Designing a nanobody against a bacterial VapC toxin

A proline in a loop near the C terminus marked the binding site on the target, a VapC family toxin from a bacterial type II toxin-antitoxin system. The structures and outcomes described here all came from computation, and none was checked in the laboratory.

Target sequence: MRLLLDTVAFIWLVDGNTRLVESARAAITDPANELYLSAASAWEIAIKYELGRLRLRVPPHEYVVEQRRLHRINSLPITEESTLQVGKLPGLHRDPFDRILVAQAIVEGLTIVTSDRLVSMYPVRVIW

Starting nanobody: QVQLQESGGGLVQPGGSLRLSCAASGSISSIHAMGWYRQDPGKGRELVALIYNDGYEKYAGSVKGRFTISRDNAKNTVYLEMSSLKPEDTAVYYCNAMELVPGGLFETFWGQGTQVTVSS

Residues were numbered sequentially along each chain, not by an antibody scheme. In the starting model, the nanobody's CDR1, CDR2 and framework met the target around Pro123, while CDR3 lay against the helices carrying target Gln85, Lys88 and Ile106. Each mutant was made from, and compared with, the best design so far, called the template.

1. Phe106→Tyr, in CDR3, underperformed in silico. The phenylalanine had packed against target Gln85, Lys88, Leu89, Ala103, Ile106 and Val107, and its backbone had hydrogen-bonded to Gln85. The mutant could not be placed reliably on the target. A hydroxyl is costly to bury without a partner, and it may have suited this largely nonpolar patch poorly.

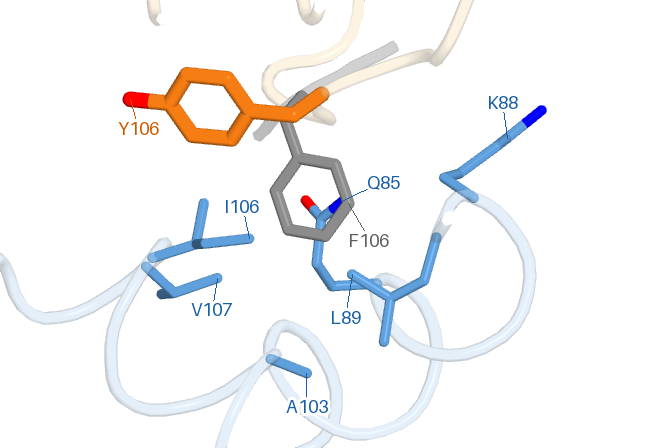
Phe106→Tyr beside target Gln85, Leu89, Ile106 and Val107, with the old side chain in gray, the new one in orange and target residues in blue. Dashes in these pictures mark polar contacts in a single prediction; the discussion ignores those that don't recur across predictions.

2. Gly104→Arg, also in CDR3, gave a better predicted binder. Glycine had only grazed target Val107, whereas arginine formed a salt bridge with target Glu108. Its long, positively charged side chain probably helped by reaching an acidic group that glycine could not. This mutant became the template.

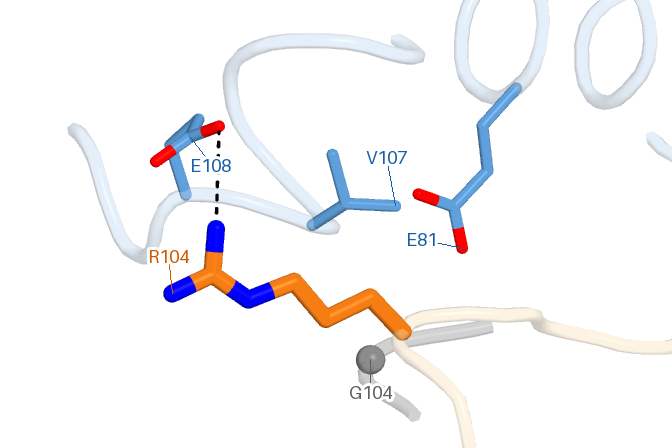
Gly104→Arg with target Glu81, Val107 and Glu108.

3. Lys58→Arg, in CDR2, was disfavored by the calculation. Lysine had hydrogen-bonded to the backbone of target Ser120, Tyr122 and Val124 and packed against Ser120. With arginine, the binding mode was uncertain. Since the charge was conserved, shape was the likelier cause: a compact ammonium group can sit among converging carbonyl oxygens where a broad, flat guanidinium may not fit.

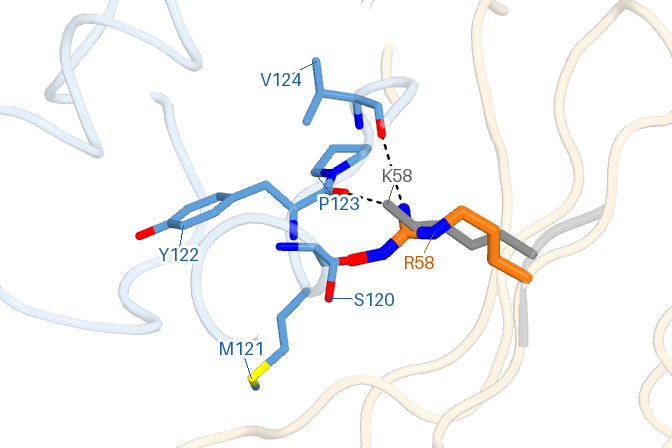
Lys58→Arg with the target segment from Ser120 to Val124.

4. Met98→Glu, in CDR3, underperformed by a wide margin in silico. Methionine had rested against target Ile106 and Pro123, and no dependable model of the complex emerged without it. Neither target residue could compensate a buried carboxylate, which suggested that this position needed a nonpolar side chain.

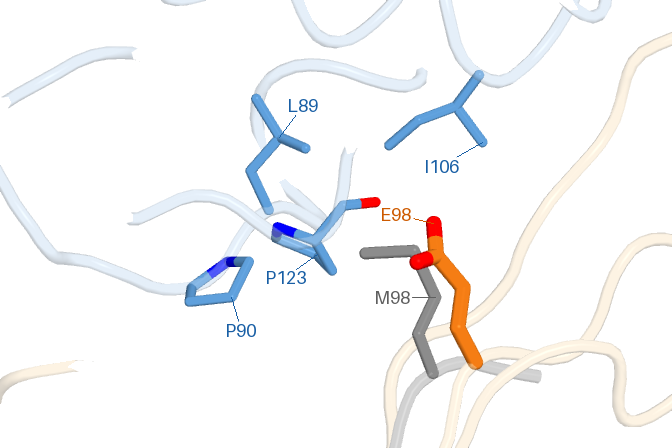
Met98→Glu with target Leu89, Pro90, Ile106 and Pro123.

5. Glu107→Tyr and Thr108→Tyr, made together in CDR3, produced a much poorer predicted binder. Glutamate had packed against target Lys88 and formed a salt bridge with it, while threonine had hydrogen-bonded to the backbone of the same lysine. The mutant's position on the target was left unresolved. Lost charge pairing and added bulk were both plausible causes, but the two changes could not be judged separately.

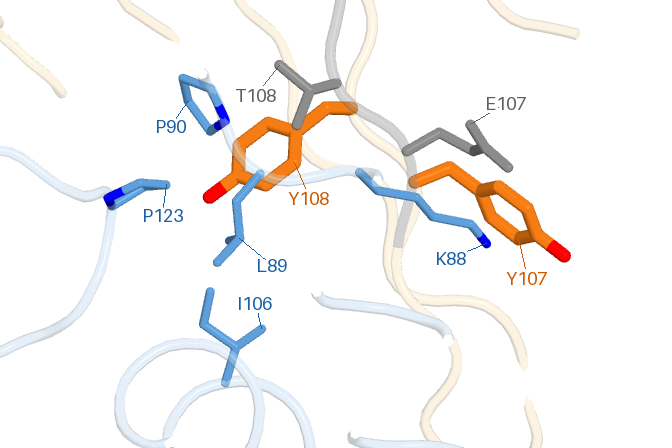
Glu107→Tyr and Thr108→Tyr with target Lys88, Leu89 and Pro90.

6. Tyr52→Phe, in CDR2, was favored by the calculation. Tyrosine had packed against target Pro123 and Arg125 and hydrogen-bonded to the backbone of Val124. Phenylalanine gave up that bond and lay against Pro123 and Val124. The ring apparently mattered more than the hydroxyl, whose hydrogen bond may not have repaid the cost of removing it from water. The change joined Arg104 in the template.

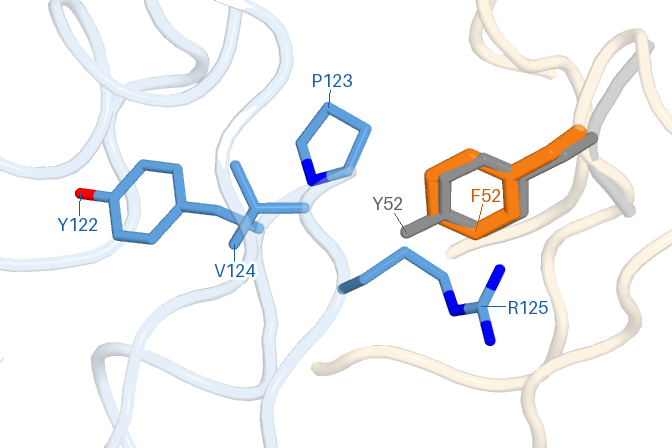
Tyr52→Phe with target Tyr122, Pro123, Val124 and Arg125.

7. Ala33→Thr, in CDR1, yielded a poorer predicted binder. Alanine had made only marginal contact with target Pro123, and threonine packed against it. The added contact did not explain the result, although a branched, polar side chain might have crowded its neighbors around the proline.

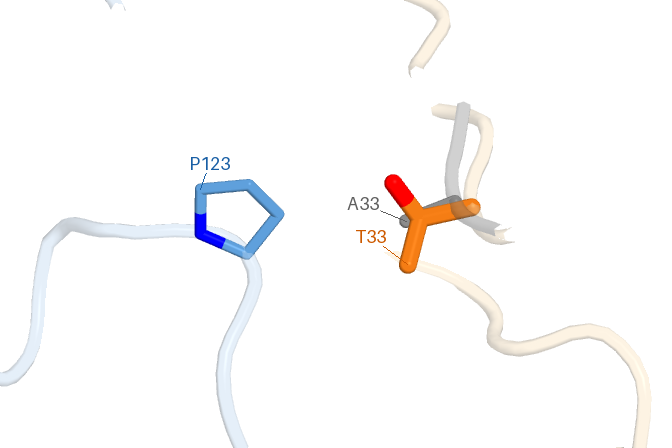
Ala33→Thr with target Pro123.

8. Arg104→Gln, in CDR3, underperformed the template in silico. The salt bridge to target Glu108 disappeared, and glutamine merely brushed target Val107. A polar side chain that was shorter and uncharged seemed unable to stand in for arginine.

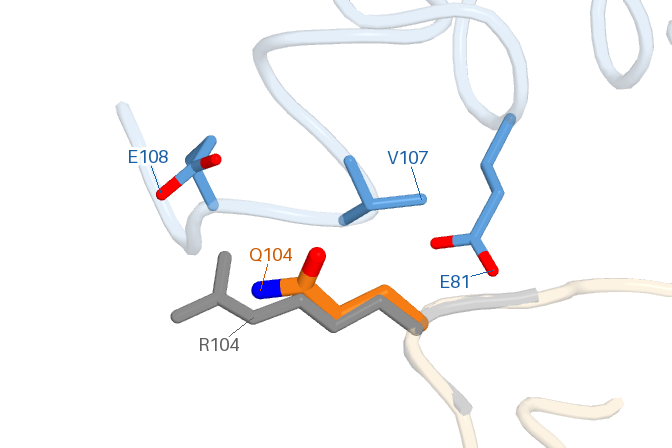
Arg104→Gln with target Glu81, Val107 and Glu108.

9. Arg104→Tyr was disfavored by the calculation. Tyrosine likewise lost the pairing with target Glu108 and scarcely met Val107. Together with the glycine and glutamine results, this pointed to charge, rather than size alone, as the source of arginine's advantage.

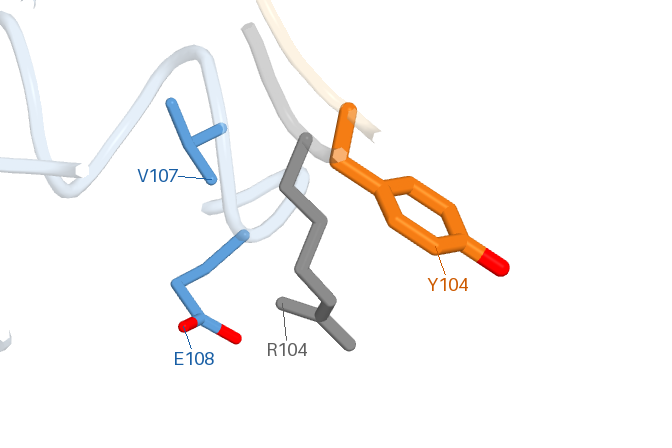
Arg104→Tyr with target Val107 and Glu108.

10. Lys58→Phe, in CDR2, made a far poorer predicted binder. Phenylalanine could not donate the hydrogen bonds that lysine had made to the backbone of target Ser120, Tyr122 and Val124, and the mutant had no well-defined placement. The ring probably shielded those polar groups from water while offering them nothing in return.

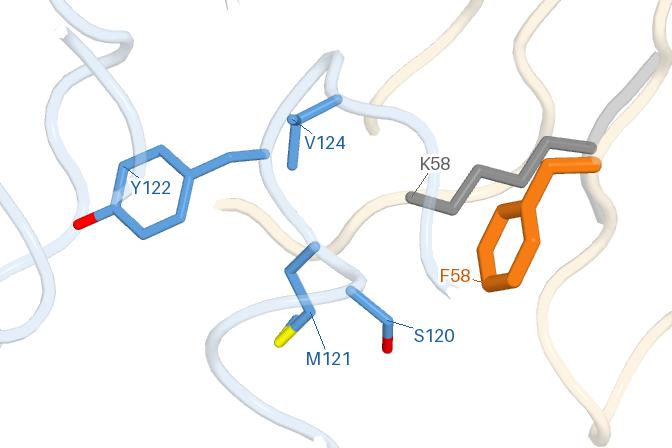
Lys58→Phe with target Ser120, Met121, Tyr122 and Val124.

11. His32→Val in CDR1, combined with Arg104→Tyr in CDR3, was strongly disfavored by the calculation. Histidine had packed against target Ile106 and hydrogen-bonded to the backbone of Pro123, but valine kept no stable contact. Tyr104 again lacked the salt bridge to target Glu108. New contacts from binder Tyr56 to the target Val126 backbone and from binder Leu105 to target Glu81 did not compensate. Because Arg104→Tyr alone had been less damaging, losing the histidine probably added to the penalty.

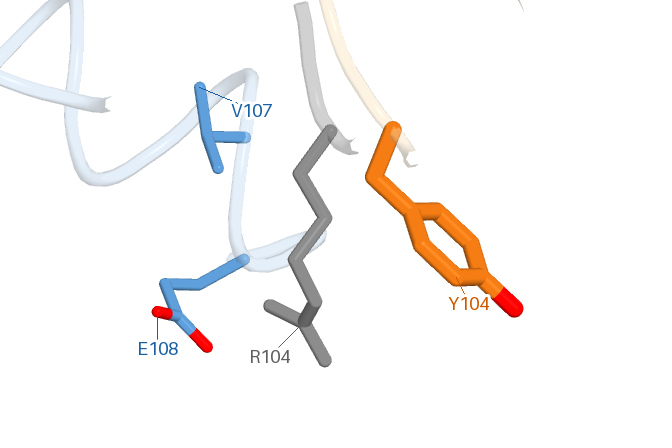
Arg104→Tyr with target Val107 and Glu108.

12. Phe52→Trp, in CDR2, underperformed severely in silico. Tryptophan kept the packing against target Pro123 and Val124 and extended it to Arg125, and binder Leu105 gained contact with target Glu81. However, binder His32 lost its hydrogen bond to the Pro123 backbone, and binder Lys58 no longer packed against target Ser120. The larger ring appeared to gain its own contact by displacing neighboring interactions.

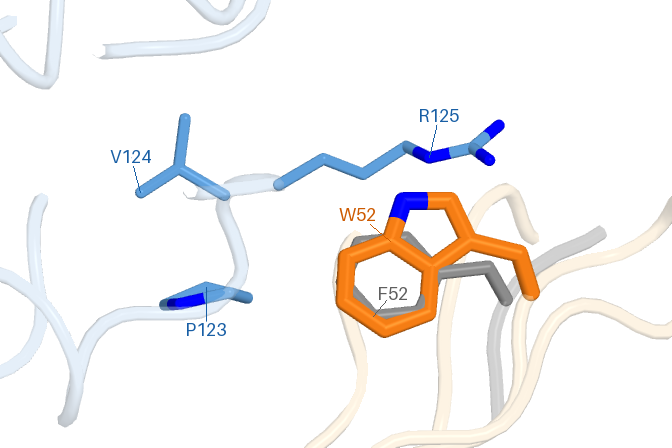
Phe52→Trp with target Pro123, Val124 and Arg125.

13. Arg104→Ile with Phe106→Met, both in CDR3, gave a poorer predicted binder. At position 104, the salt bridge to target Glu108 gave way to a hydrogen bond from the binder's backbone to target Gln85. Methionine preserved the phenylalanine's contacts except that with target Val107, and binder Met98 gained packing against target Leu89 and Pro90. The lost salt bridge was a plausible cause, given the other mutants at 104, but the effect of Met106 was not isolated.

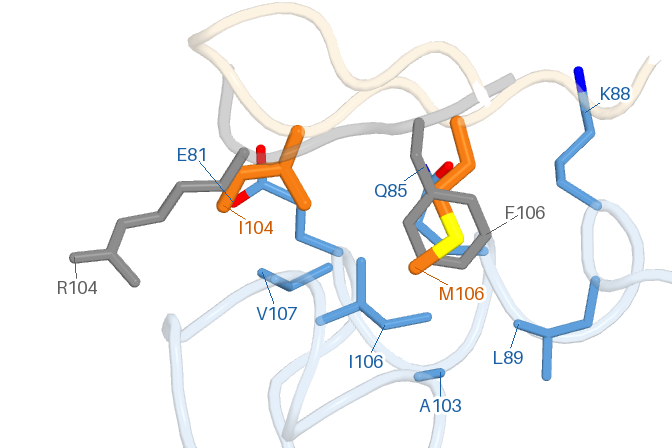
Arg104→Ile and Phe106→Met with target Gln85, Leu89, Ile106, Val107 and Glu108.

14. Tyr56→Arg, in CDR2, was disfavored by the calculation. Both side chains packed against target Arg125, but the new one brought a positive charge close to it. Repulsion probably outweighed any benefit from a contact gained between binder Leu105 and target Glu81.

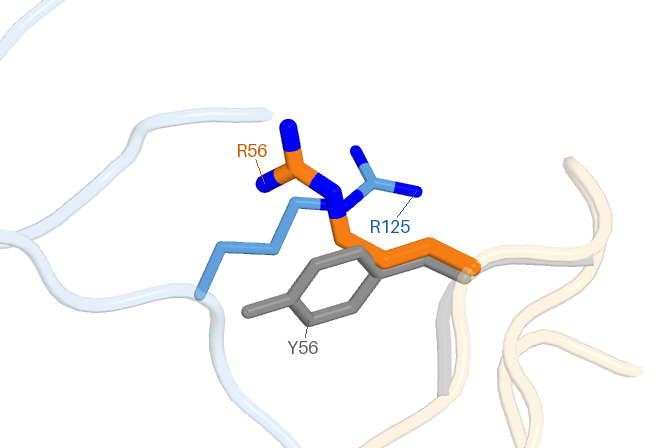
Tyr56→Arg with target Arg125.

15. Lys58→Gln, in CDR2, greatly underperformed in silico. Glutamine still hydrogen-bonded to the backbone of target Ser120 and Tyr122, but it lost the bond to Val124 and the packing against Ser120. A neutral amide thus reproduced only part of lysine's role. With the arginine and phenylalanine results, this suggested that the site required both the charge and the shape of lysine.

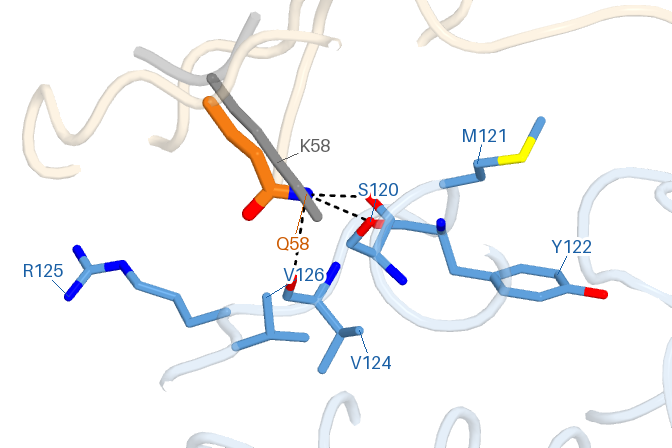
Lys58→Gln with target Ser120, Tyr122 and Val124.

16. Leu105→Asp and Phe106→Leu, made together in CDR3, outperformed the template in silico. Leu105 had packed against target Gln85, whereas aspartate hydrogen-bonded to it. Leu106 kept the backbone hydrogen bond to Gln85 but covered less of the target than phenylalanine, packing only against Gln85 and Ile106. Binder Met98 gained contact with target Leu89, while binder Glu107 stopped packing against target Lys88 but kept its salt bridge. A polar partner for Gln85 and a smaller side chain that let the loop resettle could each have helped, so neither change could be credited alone. Both were carried forward.

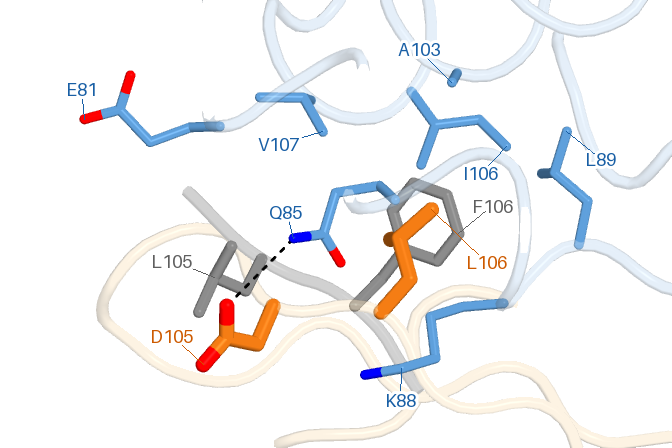
Leu105→Asp and Phe106→Leu with target Gln85, Lys88, Leu89 and Ile106.

This last mutant was the best design overall, carrying Tyr52→Phe, Gly104→Arg, Leu105→Asp and Phe106→Leu. It was a far better predicted binder than the starting nanobody, although confidence in its modelled interface was only moderate.

Final nanobody: QVQLQESGGGLVQPGGSLRLSCAASGSISSIHAMGWYRQDPGKGRELVALIFNDGYEKYAGSVKGRFTISRDNAKNTVYLEMSSLKPEDTAVYYCNAMELVPGRDLETFWGQGTQVTVSS

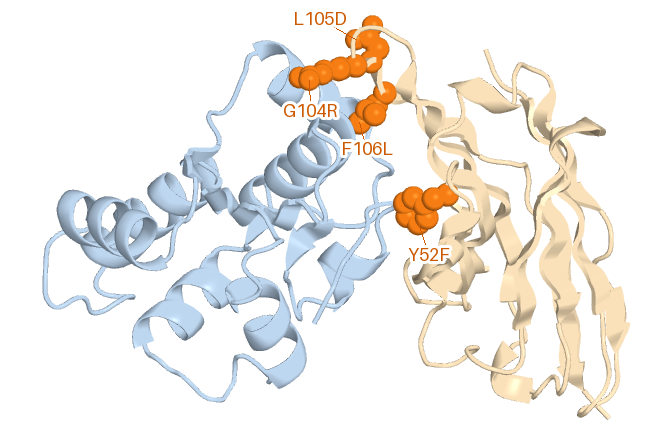
The whole final complex, with the target in pale blue, the nanobody in pale orange and the side chains that differ from the start as orange spheres.

The predictions favored a binder that surrounded target Pro123 with nonpolar side chains of modest size and satisfied the backbone nearby. That meant phenylalanine at binder position 52, methionine at 98, a small alanine at 33, and hydrogen bonds from His32 and especially Lys58. Along the target's helices, they favored Arg104 opposite Glu108, and Asp105 together with Leu106 against Gln85 and Ile106, with binder Glu107 and Thr108 retained at target Lys88. Binder Asp54 paired with target Arg125, and framework residues Tyr37, Leu47 and Trp110 covered target Leu92, Met121 and Pro90, respectively, though these binder positions were never varied.

The calculations disfavored every replacement tried for Lys58 or Arg104, a negative charge at 98, a positive charge at 56 beside target Arg125, and tyrosine at 106 or at 107 and 108 together. Tryptophan at 52 and threonine at 33 were also disfavored despite touching more of the target. Matching charge, hydrogen bonding and size to each part of the site counted for more in the predictions than adding contact.